Nanobody variants against a bacterial LpdD-like chaperone-like domain-containing protein

Target, a bacterial LpdD-like chaperone-like domain-containing protein: MVEYELTKGKGRVRIHATVNSMGSDLVVRIYNRNAHIGAVAIGDYDCEQERASVSVITRLGHKDDALAGEAAYLLSKSIKRAVCVIAGVHLDNITSEEIDKILANTRSAISEIVDVCNQQKHVN

Starting nanobody: QVQLVESGGGLVQPGGSLRLSCAASGFNFRLSVMNWVRQPPGKGLEWVSGIFASGDTATYADSVEGRFTIIRDNDKKMVYLQMTSLKTEDTAVYYCAKDGSVHLYEFGSLRGLDSEGQGTQVTVSS

The site spans a target strand carrying V54 to T58, the loop after it, and helical surfaces from K63 to L74 and from S96 to R107. The binder's first two complementarity-determining regions, CDR1 and CDR2, meet the helices, while CDR3 pairs with the strand through backbone hydrogen bonds. Residues are numbered sequentially along each chain, without an antibody numbering scheme. All structures and binding outcomes described here come from computation, and none has been measured.

The first design combines R30Q in CDR1 with T57L in CDR2, and it is computed to be unfavorable relative to the start. Binder R30 forms a salt bridge with target D100, hydrogen-bonds to S96 and rests against I99. Binder T57 hydrogen-bonds to target E70 and touches Y73 and L74. The variant has no reliable predicted pose. Losing either the charge or the hydroxyl could be responsible.

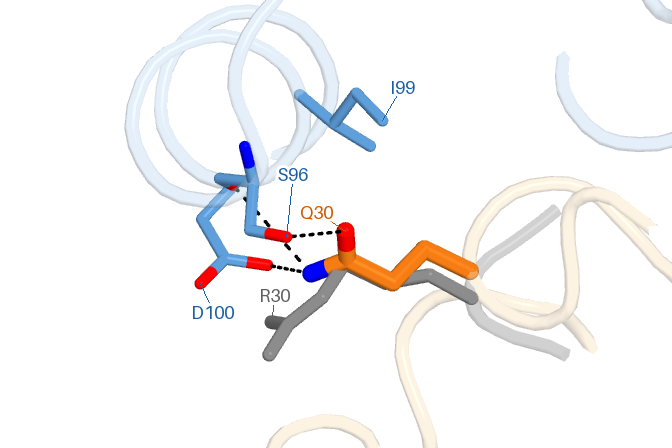
R30Q beside target S96, I99 and D100, with the old side chain in gray, the new one in orange and target residues in blue. The close-ups each come from a single predicted structure, whose polar contacts are dashed; some don't hold up in repeat predictions, and the text doesn't count them.

F52Y, in CDR2, is disfavored by the calculation. The binder's phenylalanine lies against target G69, E70 and Y73, where the glycine leaves room for a ring to approach the helix closely. The tyrosine variant cannot be placed with confidence, so a poor fit for the added hydroxyl is only an inference.

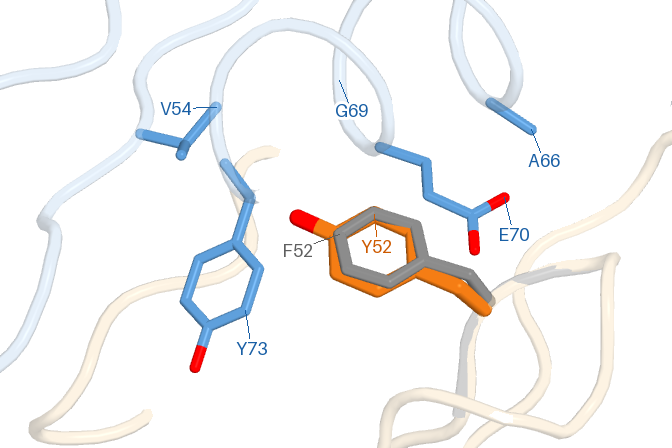
F52Y with target V54, A66, G69, E70 and Y73.

For R30Y, the predicted effect is negative. Tyrosine cannot reproduce the arginine's salt bridge to target D100, and its rigid ring may fit less easily beside S96 and I99. No dependable pose emerges, but this single edit suggests that the arginine matters in its own right.

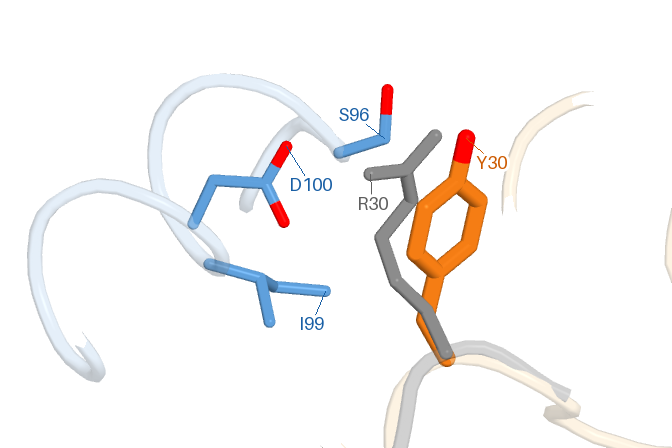
R30Y with target S96, I99 and D100.

H103G, in CDR3, is computed to be favorable and gives the best design so far. The histidine side chain hydrogen-bonds to the backbone of target T58 and leans on L60. Glycine gives up these contacts but keeps the main-chain hydrogen bond to T58, and binder V102 now settles against target R59 and L60. A more flexible backbone may let CDR3 fit the end of the strand with less strain.

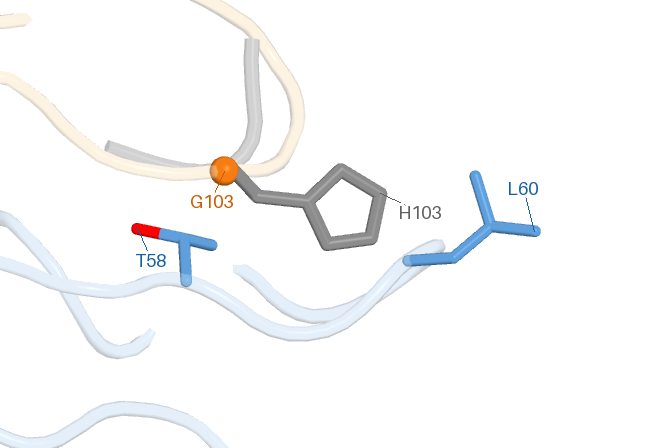
H103G with target T58 and L60.

Adding the CDR3 edits V102G and F107V has a positive predicted effect, and both are carried forward with H103G. Binder position 102 loses its contacts with target R59 and L60 and finds no lasting replacement. Binder V107 keeps the backbone hydrogen bond to target V54 and also packs against that residue. Valine's preference for strands may help, as may extra flexibility from glycine, but the contributions cannot be separated.

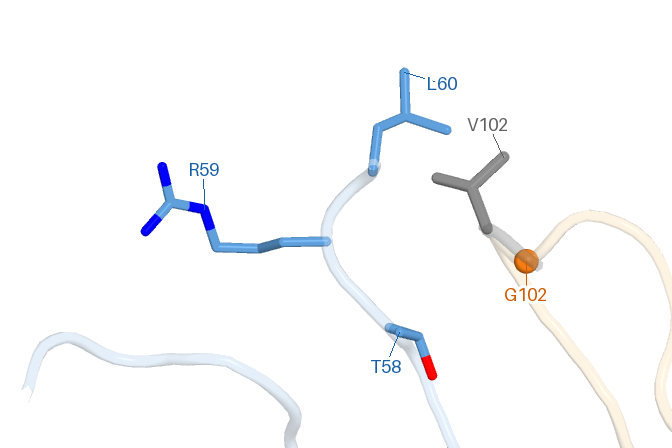
V102G with target T58, R59 and L60.

The calculation strongly disfavors F52R. The edit replaces the ring lying on target G69, E70 and Y73 with a flexible, charged chain, and the complex is no longer modelled reliably. Although arginine could in principle pair with target E70, this result and that of F52Y suggest that the patch prefers a nonpolar ring.

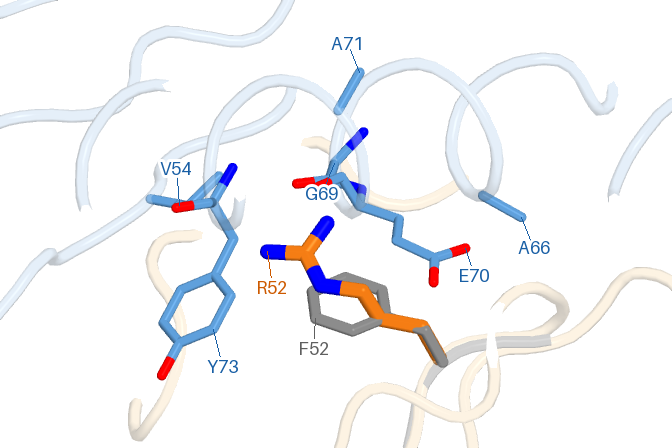
F52R, laid onto the earlier design's pose, with target V54, A66, G69, E70, A71 and Y73.

Y105T, in CDR3, is computed to be about neutral and is not retained. Threonine keeps the backbone hydrogen bond to target V56 but loses the tyrosine's packing against V56 and D65. Its beta-branched side chain suits a strand conformation, which may offset the smaller contact surface.

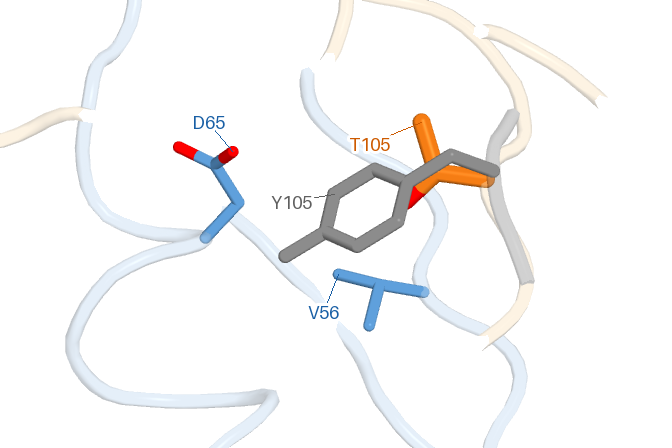
Y105T with target V56 and D65.

The predicted effect of S54E, in CDR2, is strongly negative. Binder S54 hydrogen-bonds to target E70. Glutamate loses that bond while gaining a salt bridge to target R107 and contact with L103, which binder A53 now also meets. These gains do not compensate, plausibly because a small hydrogen-bond donor has become a larger, negative group near the equally negative E70.

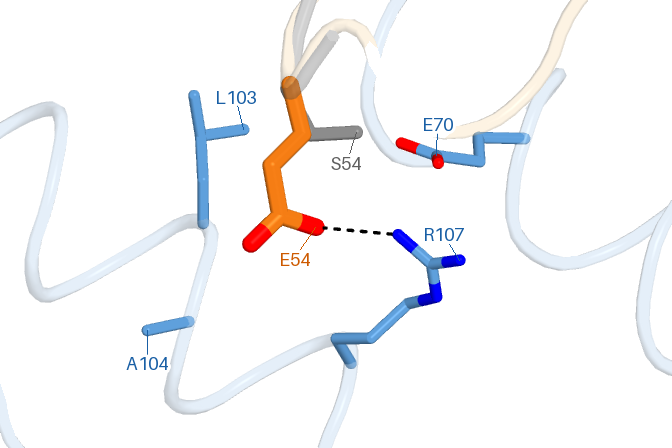
S54E with target E70, L103, A104 and R107.

Y105L is computed to be unfavorable. The backbone hydrogen bond to target V56 survives, but packing against V56 and D65 is lost, and binder E106 no longer rests on target S55. Leucine supplies neither the aromatic ring nor threonine's beta branching, so it may support the paired strand less well than either.

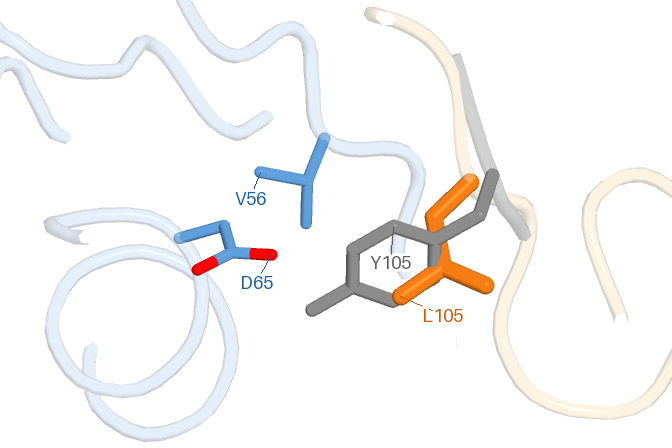
Y105L with target V56 and D65.

D56R, in CDR2, leaves the prediction essentially unchanged, and the best design so far stands. The binder's aspartate forms a salt bridge with target R107. Arginine still lies against R107 but brings like charges together, and binder E106 loses its contact with target S55. Tolerance of this charge reversal suggests that the salt bridge contributes little, perhaps because water screens it.

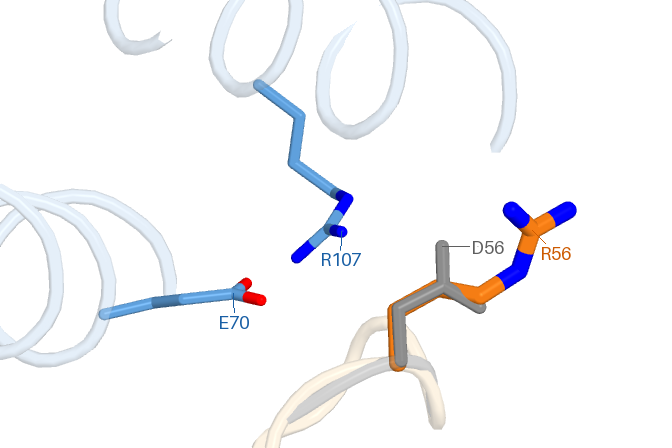
D56R with target E70 and R107.

Together, R30K and T57I are strongly disfavored by the calculation. Lysine preserves the salt bridge to target D100, the hydrogen bond to S96 and the contact with I99, though it packs less on S96. Isoleucine still touches target E70, Y73 and L74 but cannot hydrogen-bond to E70. Loss of the threonine hydroxyl is a plausible cause, although neither edit is tested alone.

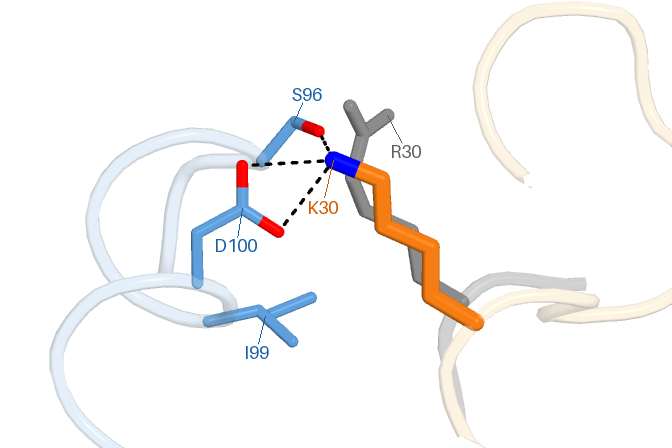
R30K with target S96, I99 and D100.

Pairing Y105T with its CDR3 neighbor E106D has a negative predicted effect. Threonine again keeps only the backbone bond to target V56, while the shorter aspartate trades packing against target S55 for a hydrogen bond to it. Because Y105T alone is about neutral in the same background, the cost appears to come from E106D or from the combination.

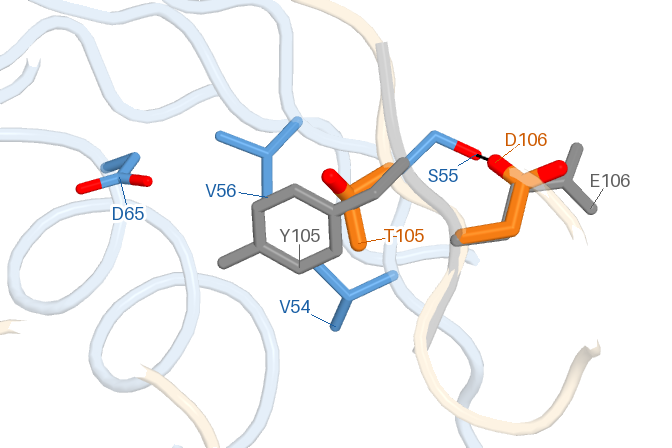
Y105T and E106D with target V54, S55, V56 and D65.

D99N, in CDR3, is favored by the calculation and joins the edits in the best design so far. Binder D99 sits close to target D65, placing negative charges side by side. Asparagine is similar in size but neutral, and it makes no persistent contact with the target. The gain therefore probably reflects relief of repulsion.

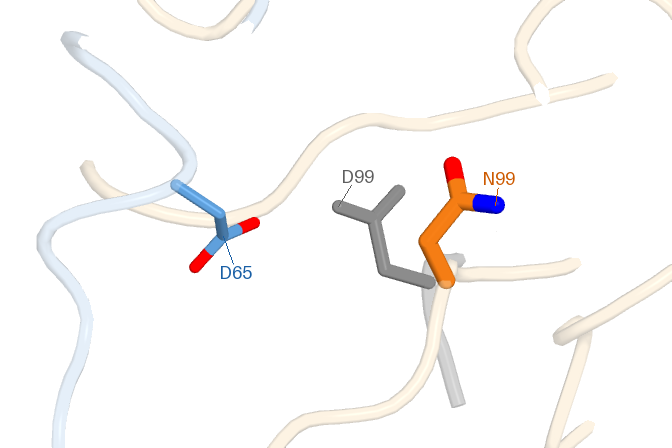
D99N with target D65.

In this background, Y105M is computed to be strongly unfavorable. The binder's tyrosine here hydrogen-bonds to target D65 as well as packing against D65 and V56. Methionine retains the backbone bond and packing at V56 but no longer engages D65. The loss of that interaction, with no beta branching to steady the strand, may explain the penalty.

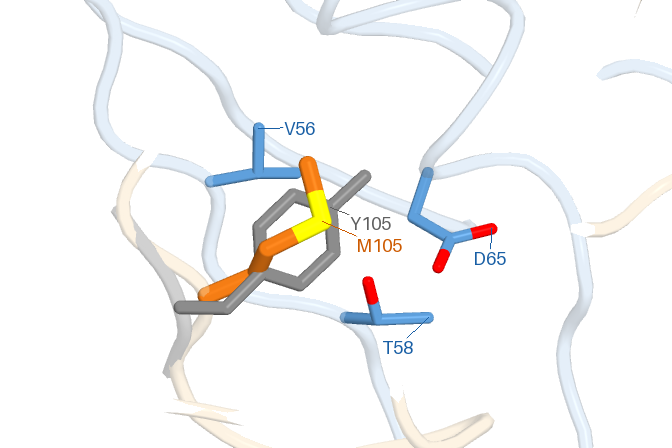
Y105M with target V56, T58 and D65.

A53T, in CDR2, is disfavored by the calculation. The alanine only grazes target A66 and L103. Threonine makes fuller contact with L103, and binder V33 comes to rest on target A66. These added contacts do not explain the decline.

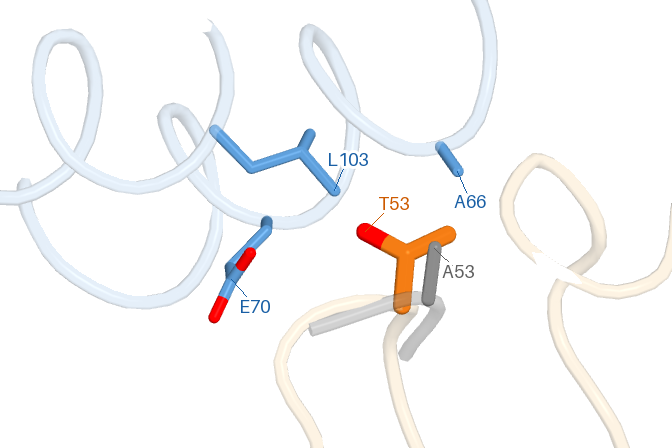
A53T with target A66, E70 and L103.

For L31R in CDR1 combined with E106D, the predicted effect is strongly negative. Binder L31 lies against target K63 and I99, and arginine keeps those contacts while adding a salt bridge to target D64. Binder D106 again exchanges packing on target S55 for a hydrogen bond, and binder V33 gains contact with target A66. A positive charge between a lysine and an isoleucine may be costly, but E106D could share the responsibility.

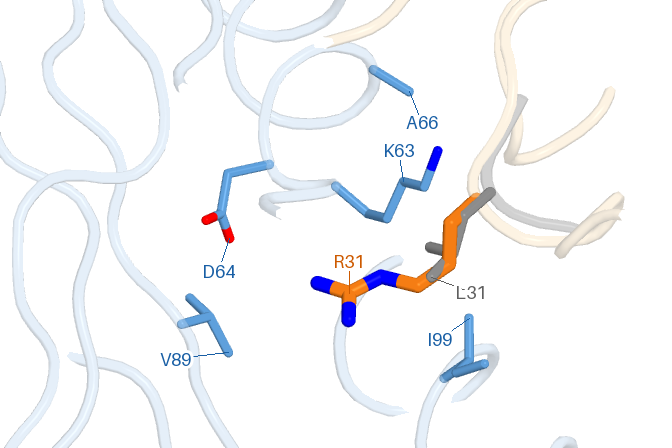
L31R with target K63, D64, A66, V89 and I99.

S101V, in CDR3, is computed to be unfavorable. The serine only brushes target H62 and K63, and valine has a similarly marginal contact with target G61. The contacts offer no clear reason for the result.

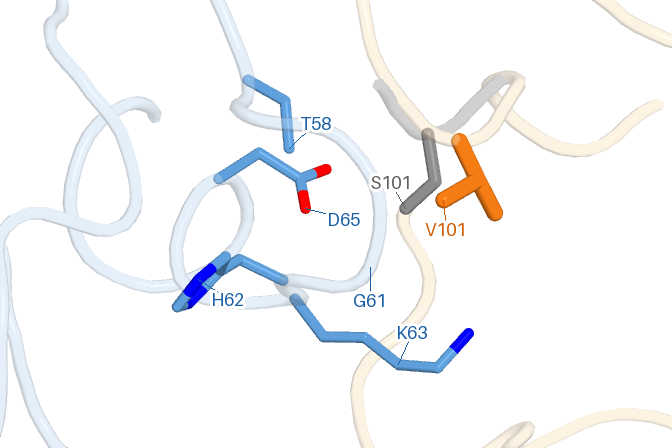
S101V with target T58, G61, H62, K63 and D65.

The best design overall carries D99N, V102G, H103G and F107V. The calculation strongly favors it over the start, and its interface is predicted with confidence.

Final nanobody: QVQLVESGGGLVQPGGSLRLSCAASGFNFRLSVMNWVRQPPGKGLEWVSGIFASGDTATYADSVEGRFTIIRDNDKKMVYLQMTSLKTEDTAVYYCAKNGSGGLYEVGSLRGLDSEGQGTQVTVSS

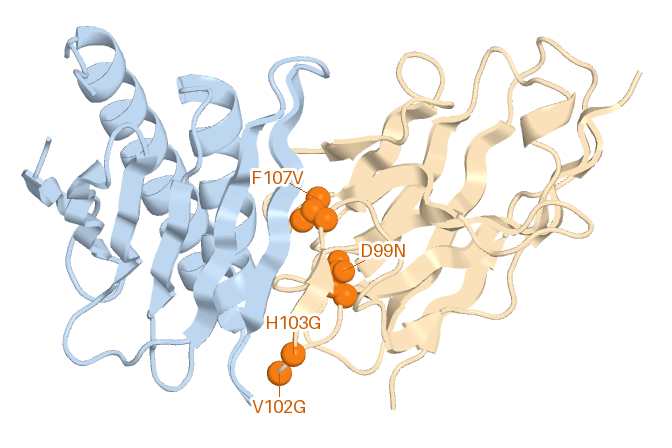
The whole final complex, with the target in pale blue, the binder in pale orange and the side chains that differ from the start as orange spheres.

The predictions favor a binder that engages both the target's helices and its strand. On the helices, they favor a nonpolar ring at binder position 52 against target G69, E70 and Y73, and small hydroxyl-bearing residues at binder positions 54 and 57 to hydrogen-bond with target E70. Binder R30 supplies a positive charge for target D100, and binder L31 a nonpolar surface for target I99. The evidence for positions 31 and 57 comes only from paired edits, while position 56 tolerates either charge.

Along the strand, the favored design pairs the backbone of binder positions 103, 105 and 107 with target T58, V56 and V54. The predictions prefer glycine at 103, glycine at 102 together with valine at 107, and a neutral residue at 99. Tyrosine suits 105, with threonine comparable when tested before D99N, and glutamate is the safer choice at 106. They argue against negative charge near target D65 or E70, leucine or methionine at binder position 105, and larger, branched side chains at 53 or 101. An added contact or salt bridge does not by itself improve predicted binding.